The target is an MmcQ/YjbR family DNA-binding protein from Alphaproteobacteria.

Target sequence: MRLRVDHVPASPRTPVSRFVHRPLDGPFHSATQFEPPFPGPVAGKGHPFWVLEHRGHELHFASPEEIAHVIEVLGQRALPKPRALGAQQAAVNSHWLSRMDKAWLSWKVRQEIVRKLTEVLA

Starting nanobody, numbered sequentially along the chain: EVQLVESGGGLVQPGGSLTLSCAASGSTSGFLSMAWYRQAPGKKRELVAGILRRNLILYADSVKGRFTISRDNAKNSVYLQMNSLRAEDTAVYYCAVKLTDDLDDNHWGQGTLVTVSS

A model of the two together, with the target as the first chain:
Amino acid sequence: MRLRVDHVPASPRTPVSRFVHRPLDGPFHSATQFEPPFPGPVAGKGHPFWVLEHRGHELHFASPEEIAHVIEVLGQRALPKPRALGAQQAAVNSHWLSRMDKAWLSWKVRQEIVRKLTEVLA
Amino acid sequence: EVQLVESGGGLVQPGGSLTLSCAASGSTSGFLSMAWYRQAPGKKRELVAGILRRNLILYADSVKGRFTISRDNAKNSVYLQMNSLRAEDTAVYYCAVKLTDDLDDNHWGQGTLVTVSS
């Protein structure tokens, strides 16, 4: 399991973003202001973009707040249902947790994900 | 610049307790995280406990239920209450803080030795 930070030209969005960043100036897909905000660009590089790679699959994060949210969710012994994470009934299948590869959701693999992601924050 | 001063290490018998303290001082206030790490001889340094952003608290599985991390924001201090100590808890314990979200941007204390021996 490998963790890296890439830098990209435009502020990225990920499947986690809408569950962490609240748009302030319109619908999520067209908003330019968020609470909490996405990271600004690093001069000469671009916007930070975190990638956790394992067995040919990737988890993507646009902000440290997204990383903290995923740590909190995956660190629970019993995974919460998407409705408990604020997903509307009609959007349950589009929740980032529902879209994860089920092989990644075992307690052992989730502990490894949490450990690696904690290296970013701690 | 940030300065970290650990205290509270020492020699203790198995089953005993210690409280580690880390006081932060310097030109900044408001850390993104405060954490305790430890390194036993011949082993890699490992996270023991941390208070991260959003007040997320994490513990290593080996210490869960025995150790408690807490902080006092008014004093810029973090504490580690260690109960039911075992020989495998013997290590140098380090306080660490992050000011930014950069990888490998921890500020470290000098460490305090904890020895658990009968």

All structures and effects on binding described here are computed predictions, not measurements.

What happens with p.Arg53Ile + p.Leu58Val, both in the binder's CDR2? Arg53 rests against target Pro64 and forms a salt bridge with Glu65, while Leu58 touches target Ile71 and Thr118.

Prediction: The pair is predicted to stabilize the complex greatly and becomes the running best. Ile53 meets target Pro64, Glu65 and Ala68, Val58 keeps only Thr118, and binder Arg54 gains a salt bridge with target Glu72. A compact nonpolar residue may suit this helical surface better than arginine, though neither change can be credited alone.

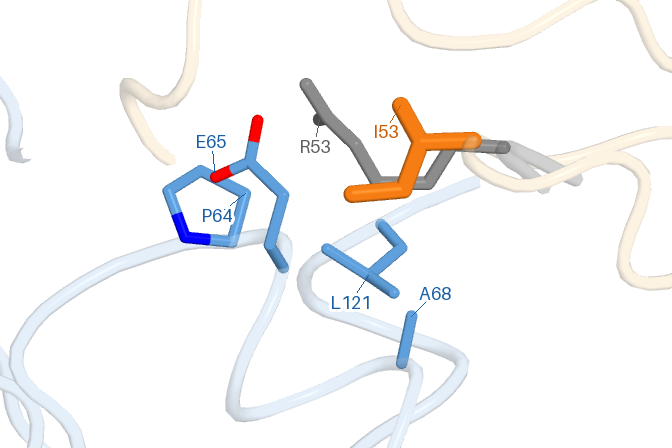
Binder p.Arg53Ile beside target Pro64, Glu65, Ala68 and Leu121, with the old side chain gray, the new one orange and target residues blue. In every panel, a dashed line is a polar contact in that particular model; only those that persist from model to model count as bonds in the text.

How does p.Ser33Met + p.Asn106Val fare? In the running best, CDR1's Ser33 hydrogen-bonds to the backbone of target Leu121, and CDR3's Asn106 grazes target Ala122.

Prediction: This mutant is predicted to destabilize the complex and is set aside. Met33 only brushes target Leu121 and Ala122, and Val106 finds no lasting partner. Losing the serine's hydrogen bond may contribute, even though binder Lys98 now bonds to the backbone of both target residues.

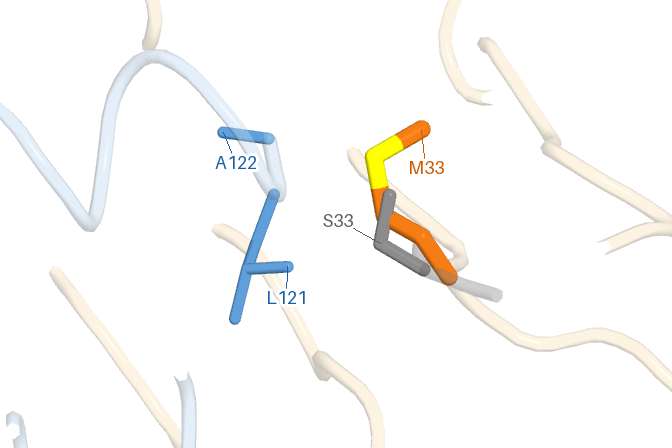
Binder p.Ser33Met beside target Leu121 and Ala122.

What about p.Ser33Asn + p.Arg54Tyr? This replaces the same serine, bonded to target Leu121, along with the CDR2 arginine that pairs with target Glu72.

Prediction: Strong destabilization is predicted, and the running best stays. The binder cannot be placed reliably, so its new contacts are unknown. Tyrosine cannot form the salt bridge and asparagine is larger than serine, but either change could be responsible.

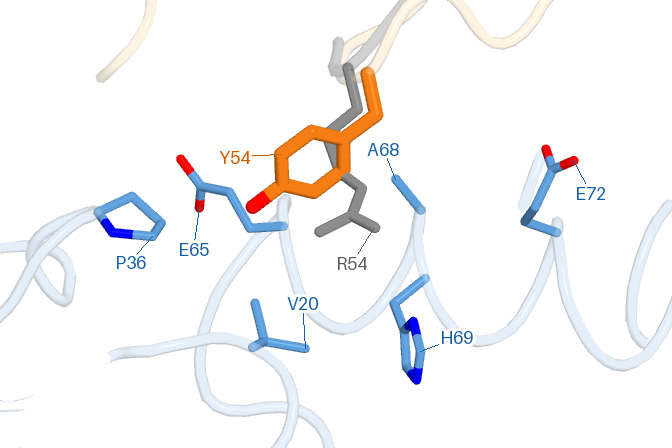
Binder p.Arg54Tyr with target residues including Glu65, Ala68, His69 and Glu72.

What does p.Leu56Asn do? Leu56, in CDR2, lies along a target helix, touching Ala68, Ile71 and Glu72.

Prediction: The change is predicted to destabilize the complex severely and is dropped. Asn56 makes only faint contact with target Ala68 and Glu72. Asparagine is close to leucine in size but polar, which suggests that this patch prefers a hydrocarbon surface to an amide that must shed water.

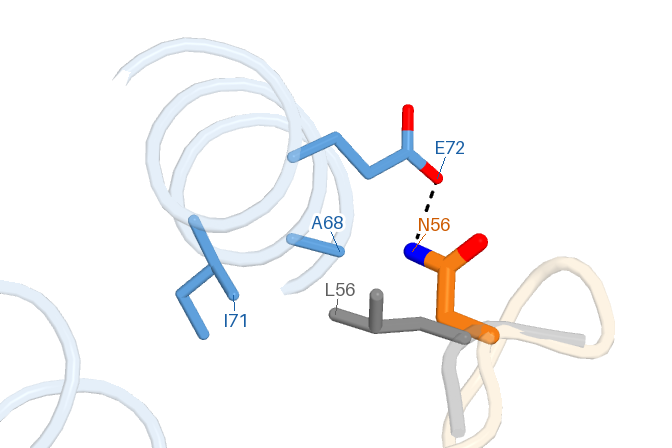
Binder p.Leu56Asn beside target Ala68, Ile71 and Glu72.

What follows from p.Arg54Pro? Here the binder arginine that forms the salt bridge with target Glu72 is changed alone.

Prediction: Proline is predicted to destabilize the complex, so arginine stays. Pro54 has no persistent contact with the target. The loss of a long, positive side chain near the target's glutamates is a likely cause, although proline's restricted backbone could also disturb CDR2.

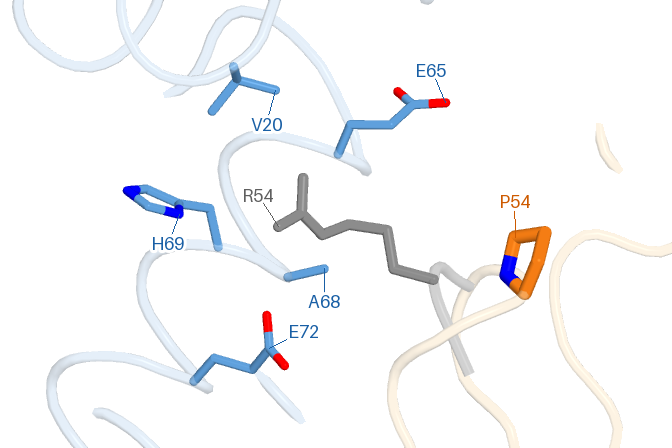
Binder p.Arg54Pro with target Val20, Glu65, Ala68, His69 and Glu72.

How does the complex respond to p.Ile53Trp? The binder's Ile53 sits against target Pro64, Glu65 and Ala68.

Prediction: Tryptophan is predicted to destabilize it greatly and is not kept. No trustworthy arrangement of the two proteins emerges. The large indole ring may simply need more room than there is between CDR2 and the helix.

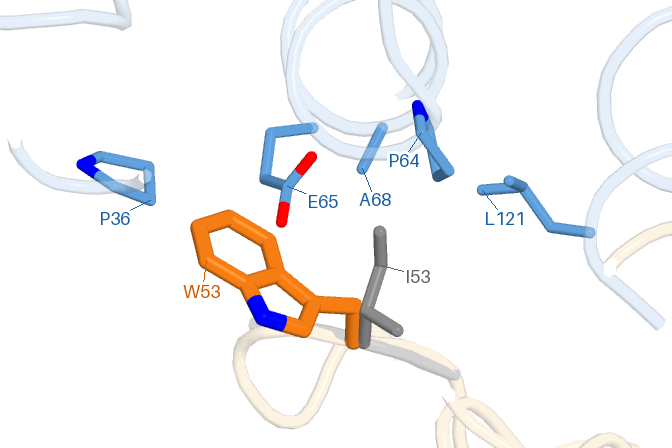
Binder p.Ile53Trp with target Pro36, Pro64, Glu65, Ala68 and Leu121.

What should we expect from p.Lys98Val? Lys98, in CDR3, lies against Leu121 and Ala122, the last two residues of the target chain.

Prediction: The predicted destabilization is large, and lysine is retained. The mutant's position on the target is too uncertain to read contacts from. Valine may be too short to replace the lysine's long hydrocarbon stem, and it also removes a positive group able to bond with backbone oxygens.

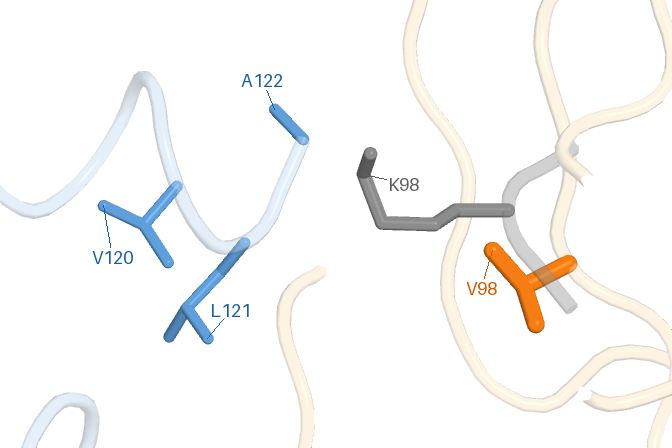
Binder p.Lys98Val, laid onto the earlier design's pose, with target Val120, Leu121 and Ala122.

What is the effect of p.Leu103Asp? In the running best, this CDR3 leucine makes only glancing contact with target Val120.

Prediction: Aspartate is predicted to destabilize the complex and is left behind. Asp103 holds no steady contact, and two interactions disappear elsewhere: binder Tyr37's hydrogen bond to the backbone of target Ala122, and binder Arg54's salt bridge with target Glu72. A change at a lightly engaged position may therefore shift how the whole binder sits.

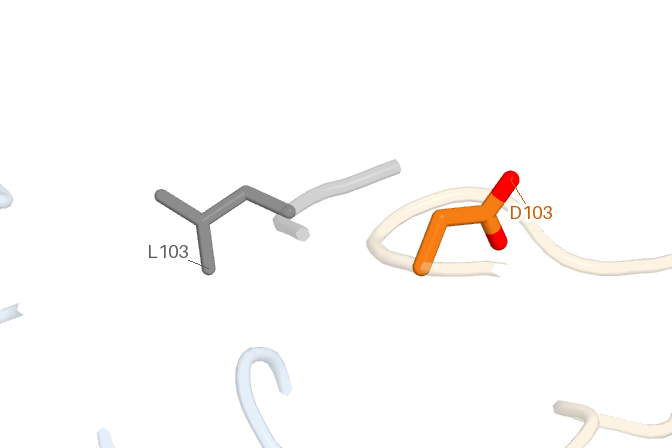
Binder p.Leu103Asp, with the old binder laid onto the new pose and no target residue close enough to draw.

Where does p.Arg54His + p.Leu103Trp lead? Binder Arg54 pairs with target Glu72, while binder Leu103 just reaches target Val120.

Prediction: Together they are predicted to destabilize the complex, and neither is kept. Trp103 settles against target Trp50 and Pro64, but His54 only skims target Glu65. The new aromatic contact may fail to repay the loss of arginine, though the tryptophan's own effect is not isolated.

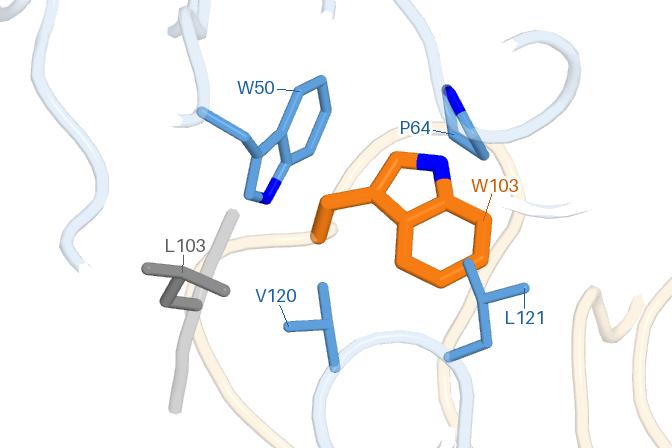
Binder p.Leu103Trp, with the old binder laid onto the new pose, beside target Trp50, Pro64, Val120 and Leu121.

How about p.Asp101Leu + p.Asn106Asp, both in CDR3? Asp101 has no regular target contact in the running best, and Asn106 lightly touches target Ala122.

Prediction: The complex is predicted to be destabilized, leaving the running best in place. Leu101 reaches target Trp50, Pro64 and Leu121, while Asp106 makes no lasting contact. A negative charge may be unwelcome near the target's C-terminus. Whatever the cause, added nonpolar contacts do not guarantee a better design.

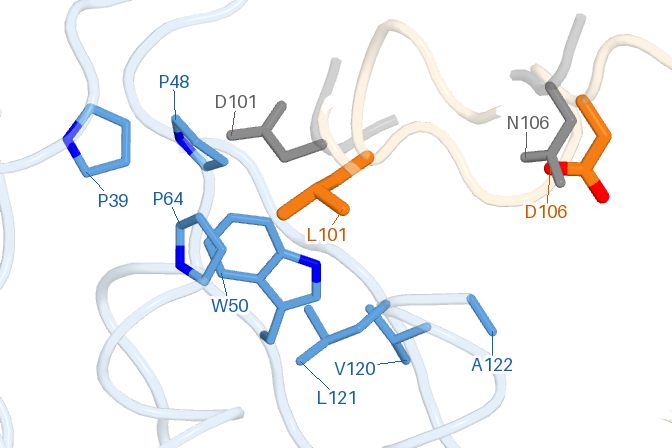
Binder p.Asp101Leu + p.Asn106Asp with target residues including Trp50, Pro64, Leu121 and Ala122.

What comes of p.Ile53Leu + p.Val58Ile? In CDR2, Ile53 touches target Pro64, Glu65 and Ala68, and Val58 touches target Thr118.

Prediction: These changes are predicted to destabilize the complex and are discarded. Both new residues keep the old partners, and Leu53 adds target Leu121, but binder Arg54 loses its salt bridge with target Glu72. The altered side-chain shapes may seat the loop less well, even though the chemistry hardly changes.

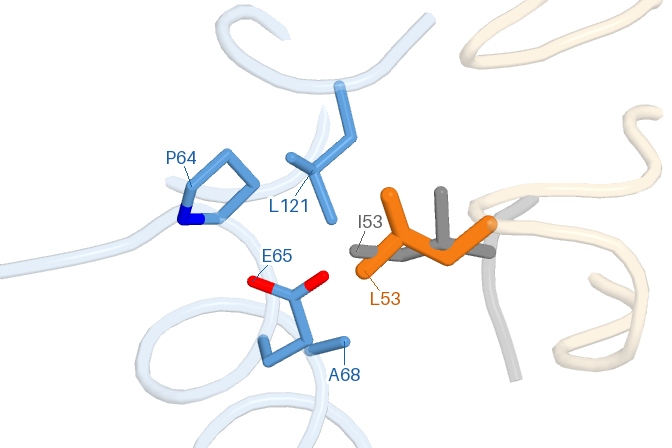
Binder p.Ile53Leu beside target Pro64, Glu65, Ala68 and Leu121.

What happens with p.Leu52Tyr + p.Asn106Met? CDR2's Leu52 rests against target Leu121 and Ala122, and binder Asn106 brushes that same alanine.

Prediction: This pair is predicted to destabilize the complex sharply and goes no further. There is no dependable model of its interface. Tyrosine might crowd the end of the target chain, but its effect cannot be separated from that of the methionine.

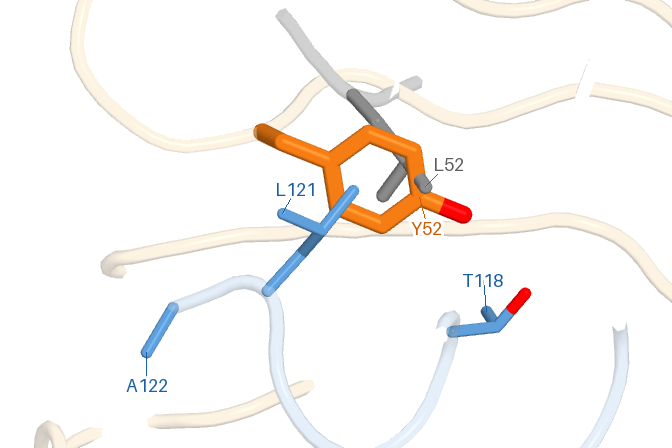
Binder p.Leu52Tyr beside target Thr118, Leu121 and Ala122.

How does p.Leu56Tyr compare with the running best? It puts an aromatic ring where the binder's leucine meets target Ala68, Ile71 and Glu72.

Prediction: The ring is predicted to destabilize the complex and is not adopted. Of those partners, Tyr56 retains only Ile71. A long, flat side chain probably follows this helical surface less well than a compact aliphatic one.

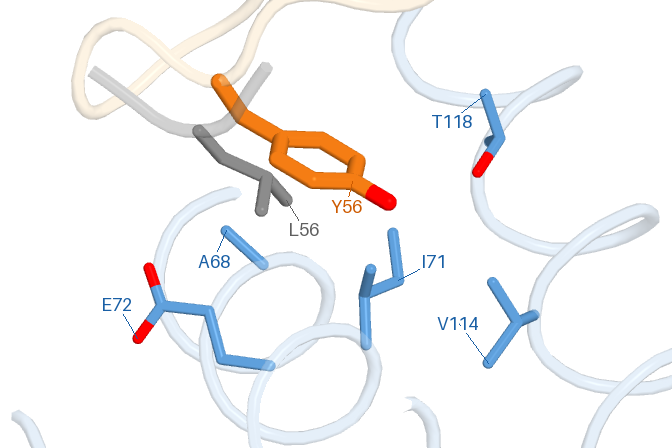
Binder p.Leu56Tyr with target Ala68, Ile71, Glu72, Val114 and Thr118.

What does p.Arg54Asp + p.Leu56Gly do? Both binder residues contact target Glu72, Arg54 through its salt bridge, and Leu56 also touches target Ala68 and Ile71.

Prediction: Severe destabilization is predicted, so the mutant is dropped. Its placement on the target is unresolved. Plausibly, aspartate is repelled by target Glu65 and Glu72, while glycine removes a nonpolar surface and loosens the loop.

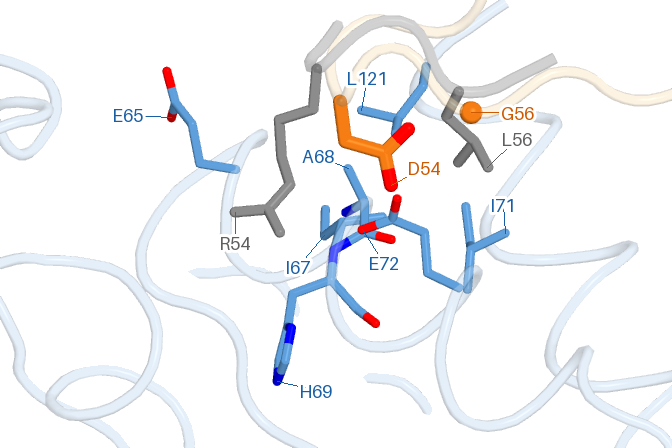
Binder p.Arg54Asp + p.Leu56Gly, laid onto the earlier design's pose, with target residues including Glu65, Ala68, Ile71 and Glu72.

What should we expect from p.Ile53Val? It takes one carbon from the binder side chain that touches target Pro64, Glu65 and Ala68.

Prediction: Valine is predicted to stabilize the complex, and this mutant becomes the running best. Val53 keeps target Pro64 and Glu65 and trades Ala68 for Leu121. Binder Arg54 now touches target Ala68, and binder Asn106 hydrogen-bonds to the backbone of target Ala122. A smaller branched residue may let the loop sit closer, consistent with the poorer showing of the leucine and tryptophan mutants.

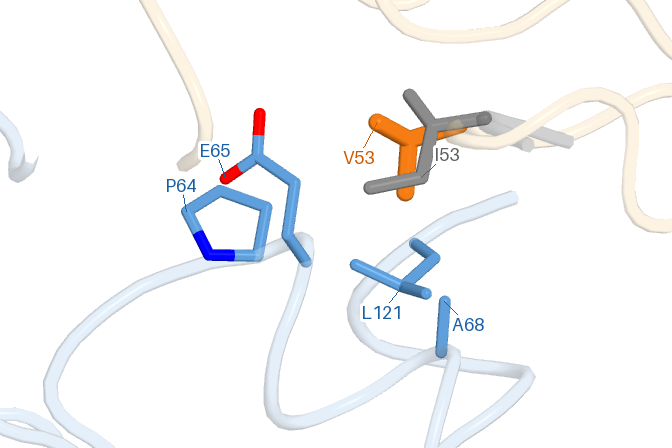
Binder p.Ile53Val beside target Pro64, Glu65, Ala68 and Leu121.

How does p.Leu32Val + p.Asn106Arg fare? CDR1's Leu32 touches target Pro64, and binder Asn106 now has its hydrogen bond to the backbone of target Ala122.

Prediction: The two are predicted to stabilize the complex, and both join the running best. Val32 still touches target Pro64, while Arg106 lies against target Ala122 and hydrogen-bonds to the backbones of Glu119 and Ala122. Binder Ser33 and Tyr37 also close in on that alanine. Arginine's reach and positive charge probably suit the exposed oxygens where the target's last helix ends, but Val32 may share the credit.

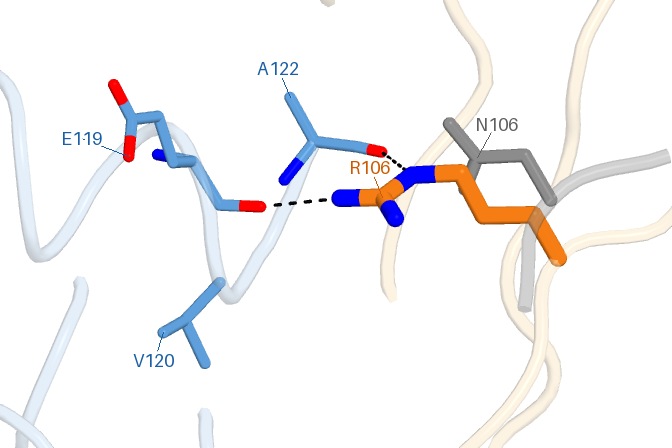
Binder p.Asn106Arg beside target Glu119, Val120 and Ala122.

What is the effect of p.Leu56Val? The binder's Leu56 still contacts target Ala68, Ile71 and Glu72.

Prediction: This change is predicted to stabilize the complex and is carried forward. Val56 keeps target Ala68 and Glu72 but gives up Ile71. Binder Val32 gains target Leu121, and binder Lys98 bonds to the backbone of target Val120, while binder Ser33 and Tyr37 lose their close fit against target Ala122. Since asparagine and tyrosine both fared worse than leucine, a small nonpolar residue here may let the rest of the binder settle more favorably.

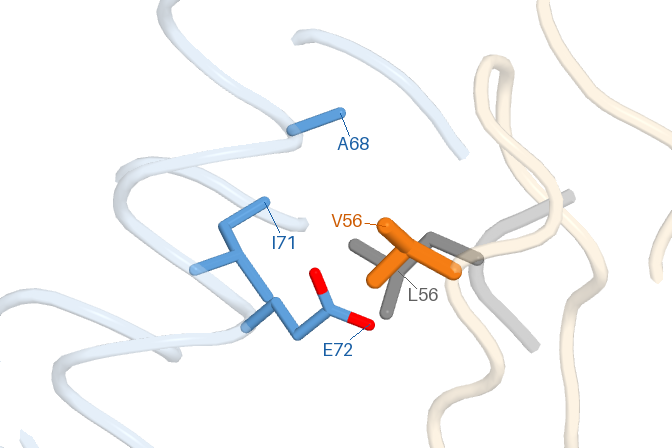
Binder p.Leu56Val beside target Ala68, Ile71 and Glu72.

The best design overall is p.Leu32Val + p.Arg53Val + p.Leu56Val + p.Leu58Val + p.Asn106Arg. It is predicted to form a far more stable complex than the starting nanobody, and its interface is modelled with confidence.

Final sequence: EVQLVESGGGLVQPGGSLTLSCAASGSTSGFVSMAWYRQAPGKKRELVAGILVRNVIVYADSVKGRFTISRDNAKNSVYLQMNSLRAEDTAVYYCAVKLTDDLDDRHWGQGTLVTVSS

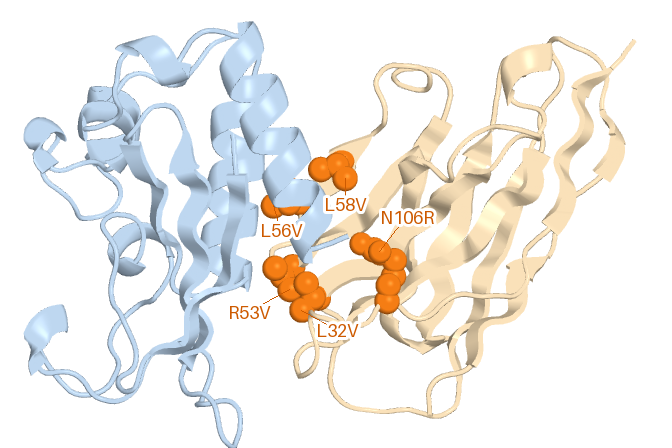
The whole final complex, with the target pale blue, the binder pale orange and side chains that differ from the start as orange spheres.

What, then, does this target want from a binder? At the target's C-terminal end, the predictions favor hydrogen-bond donors surrounded by nonpolar contacts. Binder Ser33 bonds to the backbone of target Leu121, Tyr37 to that of Ala122, Lys98 to that of Val120, and Arg106 to those of Glu119 and Ala122. Binder Leu47 and Leu52 rest against the target's terminal alanine, and binder Leu103 touches target Trp50.

Along the target helix from Pro64 to Glu72, the predictions favor small, branched, nonpolar side chains, most clearly valine at binder positions 53 and 56, with Val32 spanning target Pro64 and Leu121. Arginine remains preferred at binder position 54, although in the final model it lies against target Glu65 and the earlier salt bridge is not seen.

The predictions argue against large rings at binder positions 53 and 56, asparagine at 56, proline at 54, valine at 98 and aspartate at 103. They also caution against replacing binder Ser33 or Leu52, or putting an acid at 106, though that evidence comes only from paired changes.